# Fitting a nanobody to a nuclear transport factor 2 family protein

How can a binder cover greasy side chains when charged and polar groups lie right beside them? Burying nonpolar surface is favorable, but a polar group stripped of water needs a new partner. This site, on a nuclear transport factor 2 family protein from Alkalihalobacillus, poses that problem to a nanobody.

Target sequence, possibly one domain of the protein: MKTEKKIEVLITELENKLLLPQIRKSKKALDKLIADEFEEFGSSGVRLSKADILKGLVEEQPSELIMTHSNVVKLSDDVILITYTLTRKESESRSLRSSIWKQSRGAWQLFFHQGTKAKGISET

Starting nanobody: EVQLVESGGGLVQAGGSLRLFCAASGFTISNFHMAWLRQAPGKRREWVALIPPDGSTSYADSVKDRFTISRDNAKNTVSLQMNSLKPEDTAIYFCARIGFQDNLLWGQGTQVTVSS

Predicted complex (target, then binder):
Amino acid sequence: MKTEKKIEVLITELENKLLLPQIRKSKKALDKLIADEFEEFGSSGVRLSKADILKGLVEEQPSELIMTHSNVVKLSDDVILITYTLTRKESESRSLRSSIWKQSRGAWQLFFHQGTKAKGISET
Amino acid sequence: EVQLVESGGGLVQAGGSLRLFCAASGFTISNFHMAWLRQAPGKRREWVALIPPDGSTSYADSVKDRFTISRDNAKNTVSLQMNSLKPEDTAIYFCARIGFQDNLLWGQGTQVTVSS
């Protein structure tokens, strides 16, 4: 009960960190938060690795990313699923997101991310 | 500082060809997934073509076998060769760099108009 709420808060905070500009500009922060075996299926159809992400963020344009309607599901003691809606404030586009976080050697890392176009709503 | 600039759009007759260009400044494209998107009047922006750093390409079904995306890492450019153009290809075409969680860098776009 208390442990489930603690995990929910932790994973939600970790996912929100990835949306913060100062985190997204820091290769060191991303290297700690993202698992080496990480894979993303983007809503565009792109398939990105951790290496792709680390290369791409040094010169990233600022963007305000807003998480809403988050839901956290404990799949196991070491594996957590979070789902949410992502809104890009500049375009007001929305997408559905899922992330898998895995705990390894005492650290939680993003293991998988997928974006899906939001049906009937503006998309990026 | 960091930007993409599209060019090469214009008016063309159905069945004709155009080549679009995208020049990148402030970063080197060689390490990035690059794409072309388009937006027709009153329609959603749609993916057209994708070219990963390794050069393997993919295309929307509607343009497959007619359009060819390519990259020139030495010139820091991406191109879109458009053949057998149809009126439904009329749109503003955008070059994009694809990042984490679909965070895009994209240009101002270039207008392509295909007359029947």

All structures and outcomes here are computed predictions, untested by experiment. Numbering is sequential along each chain and follows no antibody scheme. Mutations are always in the binder, and each variant is built from and compared with the best design so far.

## p.Arg97Leu + p.Gln101Met + p.Asn103Ser

In the binder's CDR3 loop, Arg97 grazes target Gly56, Glu59 and Glu60. The Gln101 side chain hydrogen-bonds to target Arg24, and Asn103 to target Glu60 and Arg88. What follows from putting in leucine, methionine and serine?

The variant scores above the starting design and is carried forward. Leu97 meets target Val58, Met101 lies against target Leu18, Leu19 and His113, and Ser103 bonds to target Arg24 and Arg88. Methionine plausibly suits those leucines better than an amide does, though no mutation can be credited alone.

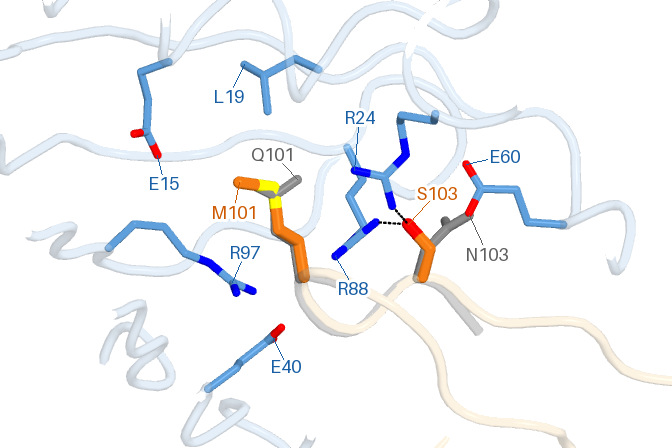
Binder p.Gln101Met + p.Asn103Ser, with old side chains gray, new ones orange, and target residues, including Leu19, Arg24 and Arg88, blue. The close-ups each come from a single predicted structure, whose polar contacts are dashed; the text goes by what most predictions agree on, which may be fewer bonds.

## p.Gly99Asp + p.Phe100Tyr

Binder Gly99 brushes target Glu40 and Leu48, while Phe100 sits among target Leu18, Ile34, Phe38, Ile53 and Leu110. How does the site take an added carboxylate and hydroxyl?

This pair scores far below the best design so far, and the binder cannot be placed reliably. The hydroxyl may be stranded in a nonpolar pocket, or the aspartate repelled by nearby acids.

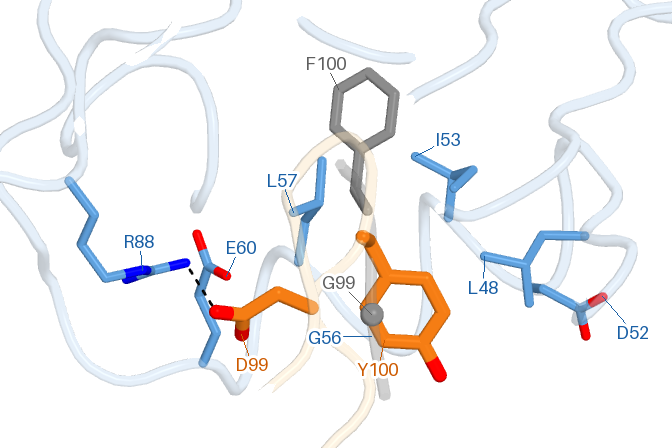
Binder p.Gly99Asp + p.Phe100Tyr with target Leu48, Asp52, Ile53 and Glu60.

## p.Ile98Met + p.Asp102Gln

Binder Ile98 rests on target Val46. Asp102, though close to target Glu40, hydrogen-bonds to target Ser43 and Ser44 and forms a salt bridge with target Arg97. What do longer, neutral side chains do?

They score far below, leaving no trustworthy pose. Glutamine would ease repulsion from Glu40 but forfeit the salt bridge, probably a poor trade. Methionine may contribute too.

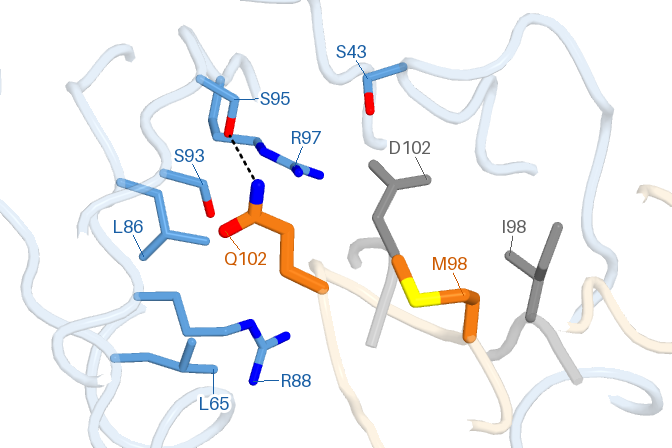
Binder p.Ile98Met + p.Asp102Gln with target Ser43, Arg88 and Arg97.

## p.Asn31Glu + p.Leu97Arg

Binder Asn31, in CDR1, touches target Lys55, and Leu97 touches target Val58. What happens when both become charged?

The result scores above the best design so far and replaces it. Glu31 stays against Lys55, without a salt bridge, and the restored Arg97 hydrogen-bonds to the target's Gly56 backbone. Binder Val2 and Arg44 gain contacts, while Ser103 loses its bonds to the target arginines. The Gly56 bond or general attraction to Lys55 may help, suggesting that leucine was only a passenger earlier.

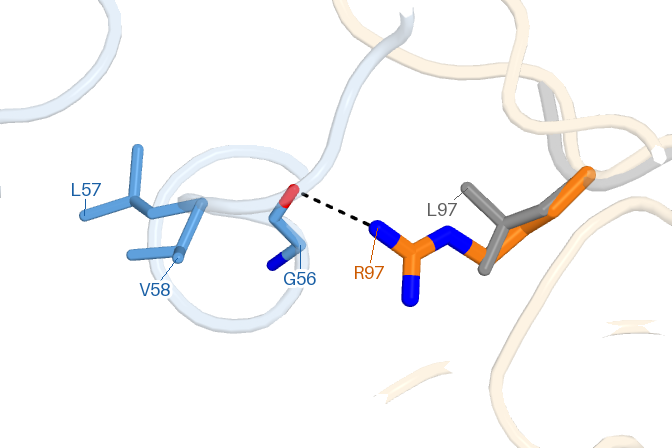
Binder p.Leu97Arg with target Gly56, Leu57 and Val58.

## p.Phe32Asn + p.Ser103Glu

Binder Phe32 covers target Lys55 and Gly56, and Ser103 hydrogen-bonds to target Glu60. How do an amide and an acid compare?

Together they score below the best design so far. Asn32 makes no lasting contact. Glu103 gains a salt bridge to target Arg88 but sits near Glu60, so repulsion and the missing ring probably outweigh that gain.

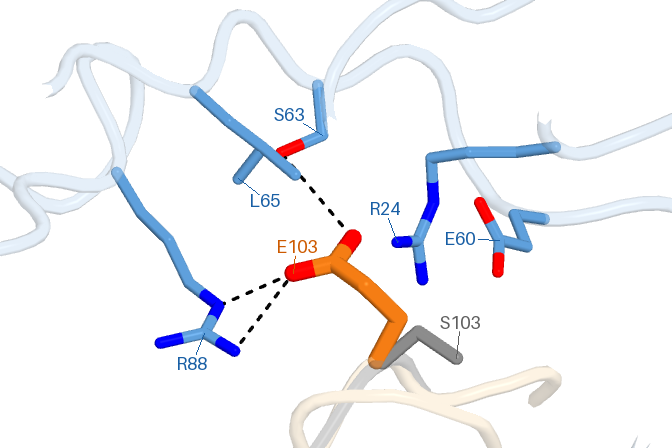
Binder p.Ser103Glu with target Glu60, Leu65 and Arg88.

## p.Arg97Leu + p.Met101Tyr

Binder Arg97 bonds to the target's Gly56 backbone, and Met101 contacts target Leu18, Leu19 and His113. Where do leucine and tyrosine leave the design?

It scores below its parent. Tyr101 keeps those neighbors and adds hydrogen bonds to target Glu15 and His113, but Leu97 finds no steady partner. Losing the Gly56 bond, or accommodating a rigid ring, may cost more than the new bonds return.

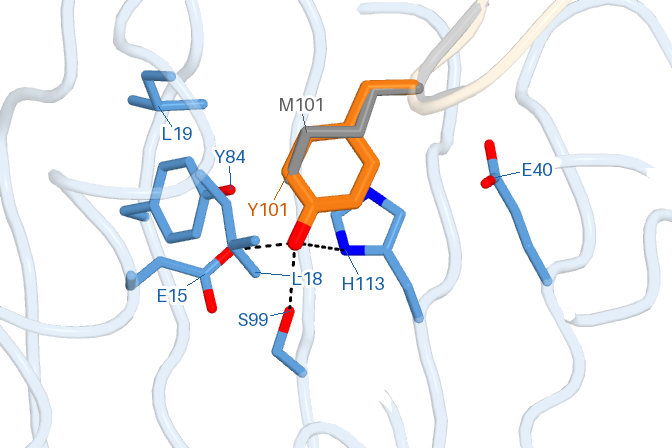
Binder p.Met101Tyr with target Glu15, Leu18, Leu19 and His113.

## p.His33Thr + p.Ile98Ser

Binder His33 and Ile98 both touch target Val46, and His33 also reaches target Leu48 and the Arg47 backbone. What is the effect of small hydroxyl side chains?

The variant scores far below, and the pose shifts. Thr33 bonds to target Ser44, Ser98 hardly reaches the surface, and binder Phe32 leaves target Lys55 and Gly56. Bulk around Val46 seems to hold the binder in position.

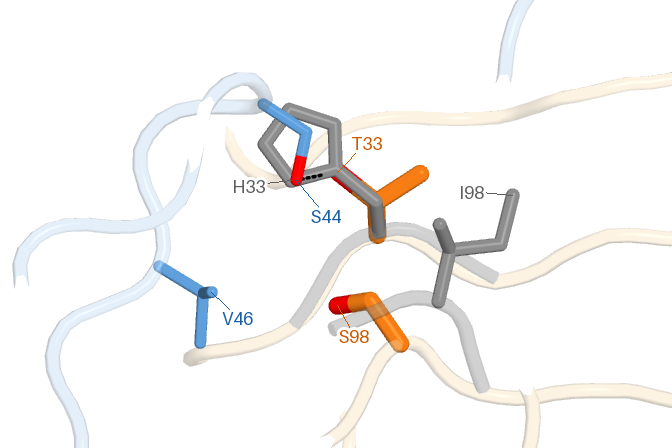
Binder p.His33Thr + p.Ile98Ser with target Ser44 and Val46, the old binder overlaid on the new pose.

## p.Phe32Arg + p.Asp102Gln

Binder Phe32 lies on target Lys55 and Gly56, while Asp102 engages target Ser43, Ser44 and Arg97. How do arginine and glutamine fare?

They score far below the best design so far, with no dependable placement. Arginine beside Lys55 could be repelled, and glutamine again cannot supply the salt bridge.

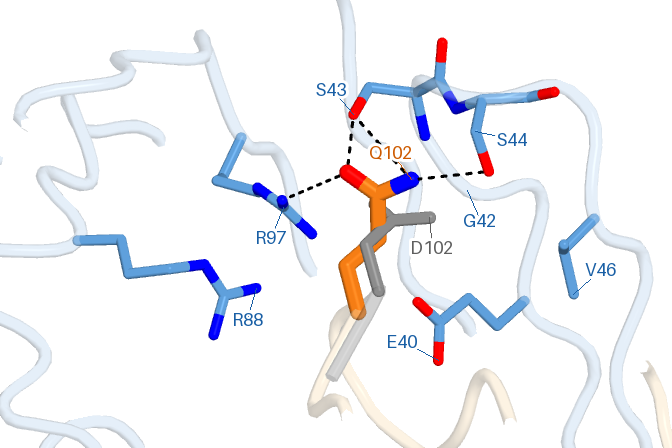
Binder p.Asp102Gln with target Ser43, Ser44 and Arg97.

## p.Asp102Ser + p.Ser103Asp

Binder Asp102 pairs with target Arg97, and Ser103 bonds to target Glu60. What if they trade places?

The swap scores far below and yields no credible complex. Net charge is unchanged, so location probably matters: the acid would move from a positive partner toward a negative one.

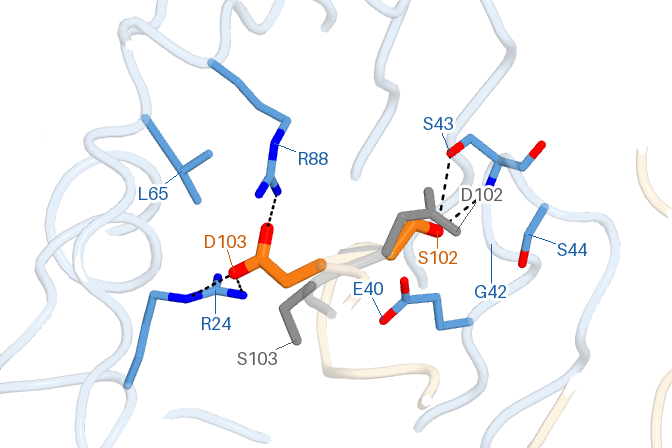
Binder p.Asp102Ser + p.Ser103Asp with target Arg24, Ser43, Ser44 and Arg88.

## p.His33Tyr + p.Gly99Ile

Binder His33 contacts target Val46 and Leu48 and bonds to the Arg47 backbone. Gly99 only skims target Glu40 and Leu48. What does extra bulk at both positions bring?

This variant scores above the best design so far and takes its place. Tyr33 keeps the backbone bond and lies along target Val46, Arg47 and Leu48. Ile99 meets target Glu60, and binder Ile98 now reaches target Ser44. A closer fit along this strand may explain the gain, although Met101 loses contact with target Leu18.

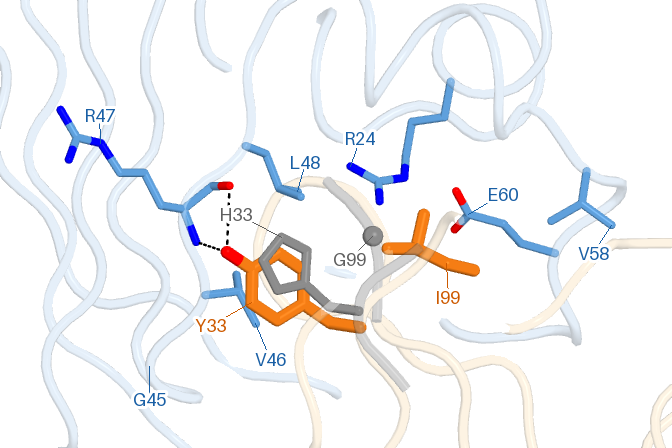
Binder p.His33Tyr + p.Gly99Ile with target Val46, Arg47, Leu48 and Glu60.

## p.Leu50Pro + p.Asp102Tyr

Binder Leu50, in CDR2, touches target Val46, and Asp102 bonds to target Ser43, Ser44 and Arg97. How are proline and tyrosine received?

The design scores far below its parent, and its pose is uncertain. Tyrosine is large and uncharged where a compact acid sat, and proline may distort the binder's backbone.

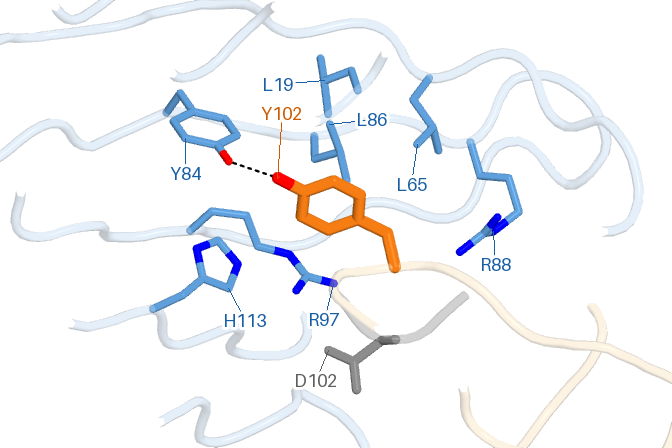
Binder p.Asp102Tyr with target Tyr84, Arg88 and Arg97.

## p.Glu31Tyr + p.Ile98Thr

Binder Glu31 now only grazes target Lys55, while Ile98 leans on target Ser44 and Val46. What comes of tyrosine and threonine?

The combination scores far below, without a reliable pose to inspect. Threonine keeps isoleucine's branching but offers Val46 less nonpolar surface. Either mutation could be responsible.

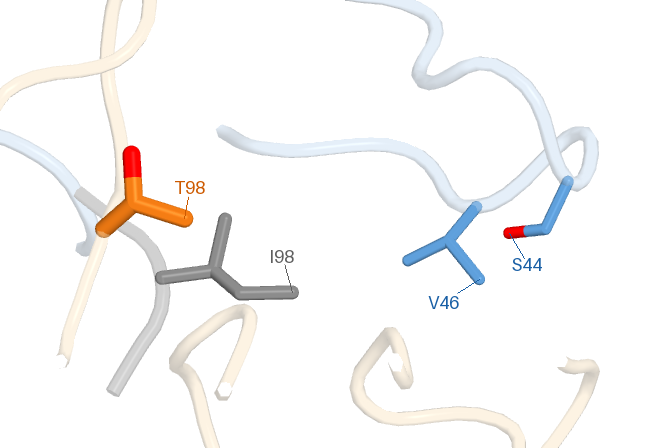
Binder p.Ile98Thr with target Ser44 and Val46.

## p.Glu31Tyr + p.Leu105Ser

Binder Glu31 and Leu105 make glancing contact with target Lys55 and Gln61, respectively. How does the same tyrosine do alongside a serine?

It scores far below the best design so far. Tyr31 settles against Lys55, Ser105 stays peripheral, and binder Ile98 slips from target Ser44. These modest changes do not explain so large a drop.

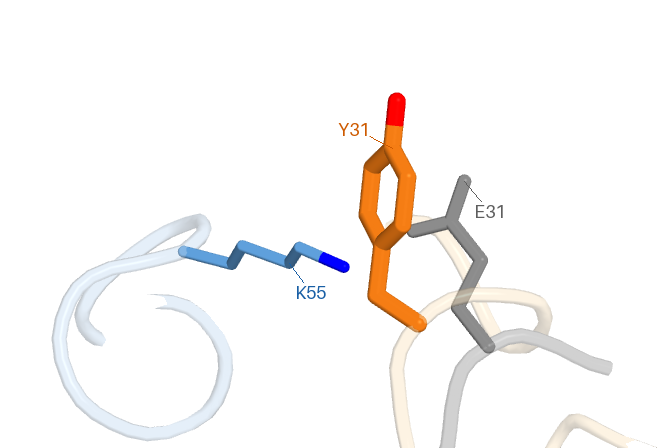
Binder p.Glu31Tyr with target Lys55.

## p.Glu31Gln + p.Arg97Trp + p.Ile98Leu

Binder Glu31 is near target Lys55, Arg97 bonds to target Gly56, and Ile98 contacts target Ser44 and Val46. What results from removing both charges and moving a branch?

The variant scores far below, and no convincing pose emerges. Tryptophan may fail to reproduce the Gly56 bond, or leucine may fit Val46 poorly, but the effects cannot be separated.

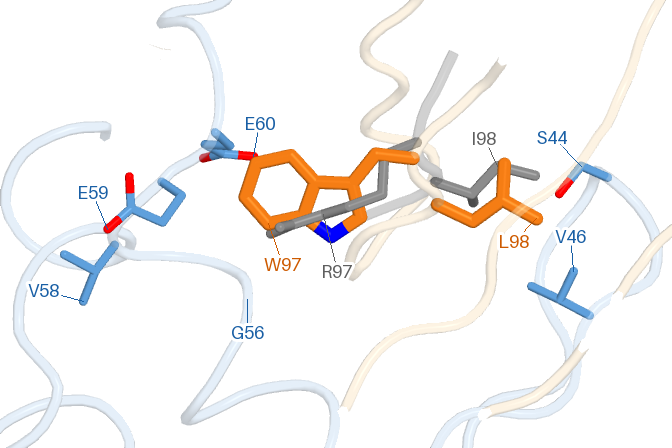
Binder p.Arg97Trp + p.Ile98Leu with target Ser44, Val46 and Gly56.

## p.Tyr33His + p.Ile99Phe

Binder Tyr33 spans target Val46 to Leu48, and Ile99 touches target Glu60. What if the first shrinks and the second grows?

That arrangement scores far below its parent. Phe99 reaches target Ile53 as well as Glu60, but His33 retains only Val46, and binder Arg97 loses its bond to target Gly56. The phenyl ring may push neighboring residues out of position.

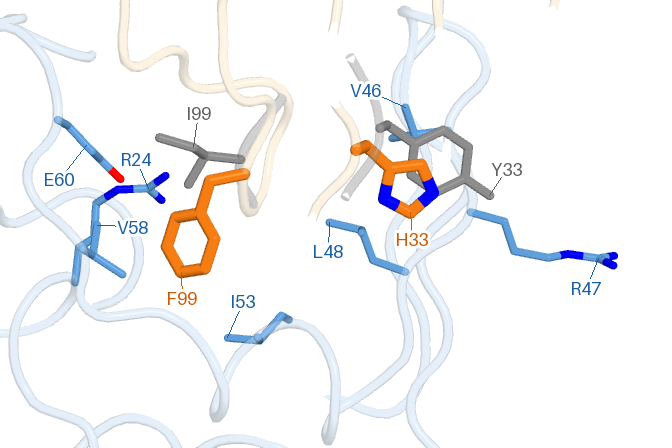
Binder p.Tyr33His + p.Ile99Phe with target Val46, Ile53 and Glu60.

## p.Tyr33Trp + p.Ile98Thr

Binder Tyr33 and Ile98 together cover target Ser44 and Val46 to Leu48. How does a larger ring with a smaller neighbor perform?

It scores below the best design so far. Trp33 keeps the bond to target Arg47 but trades Leu48 for Gly45. Thr98 touches only target Val46, and binder Asp102 loses its bonds to target Ser44, a possible cause. The milder drop suggests that Tyr31 contributed when Thr98 appeared before.

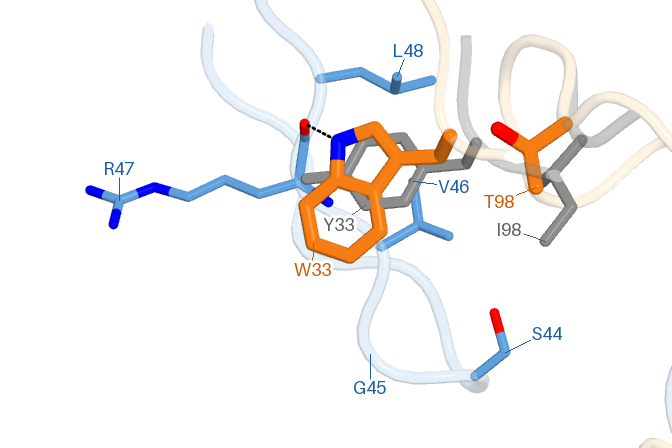
Binder p.Tyr33Trp + p.Ile98Thr with target Ser44 through Leu48.

## p.Tyr33His + p.Met101Gln

Binder Tyr33 lies along target Val46 to Leu48, and Met101 against target Leu19 and His113. What happens when both revert to their starting identities?

The reversion scores below its parent. Gln101 regains its bond to target Arg24 but leaves Leu19, while His33 keeps Val46 and the Arg47 backbone bond but loses Leu48. Nonpolar coverage appears to be worth more here than the recovered hydrogen bond.

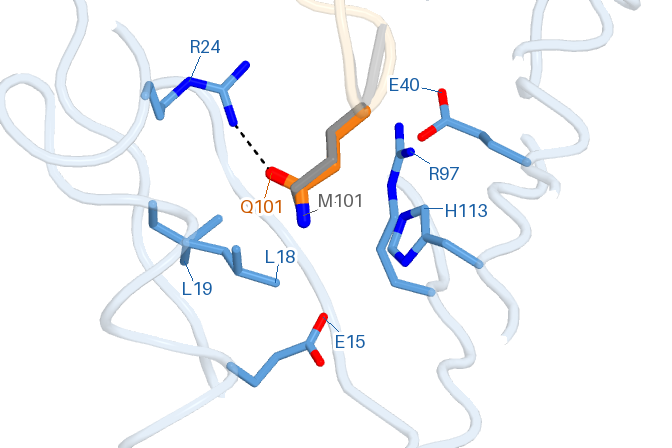
Binder p.Met101Gln with target Leu19, Arg24 and His113.

## p.Asn31Glu + p.His33Tyr + p.Gly99Ile + p.Gln101Met + p.Asn103Ser

The best design overall carries these mutations. It scores far above the starting nanobody, and its interface is predicted with confidence.

Final sequence: EVQLVESGGGLVQAGGSLRLFCAASGFTISEFYMAWLRQAPGKRREWVALIPPDGSTSYADSVKDRFTISRDNAKNTVSLQMNSLKPEDTAIYFCARIIFMDSLLWGQGTQVTVSS

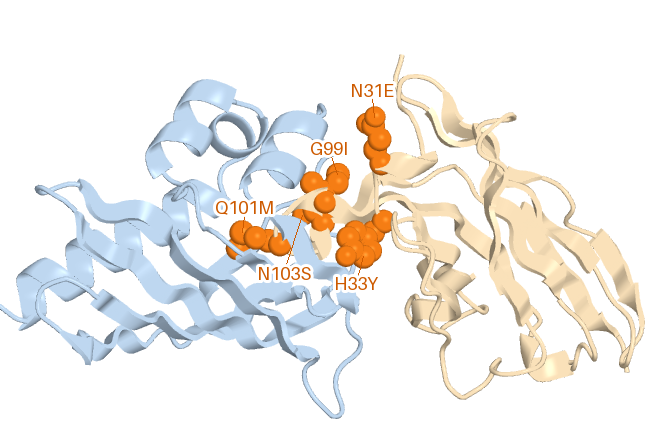
The final complex, with the target pale blue, the binder pale orange, and side chains that differ from the start as orange spheres.

## What this target wants

The predictions favor a CDR3 that places nonpolar and charged groups side by side. Binder Phe100 fills the pocket around target Phe38 and Ile53. Met101 offers a flexible, nonpolar side chain to target Leu19 while its backbone bonds to target Glu40, Arg88 and Arg97. Asp102 presents a short acid to target Ser43, Ser44 and Arg97, and every variant replacing it scores far below its parent.

Around that core, the modelled interface favors binder Tyr33, Leu50 and Ile98 against target Val46, a ring at binder position 32, and binder Arg97 reaching target Gly56. It accommodates isoleucine at binder position 99 and a small, neutral hydrogen-bonding residue at 103.

The predictions disfavor binders with acids at 99 or 103, small polar residues at 32, 33 or 98, phenylalanine at 99, or tyrosine at 31 or 100. Because every variant combines mutations, each single-position preference remains an inference.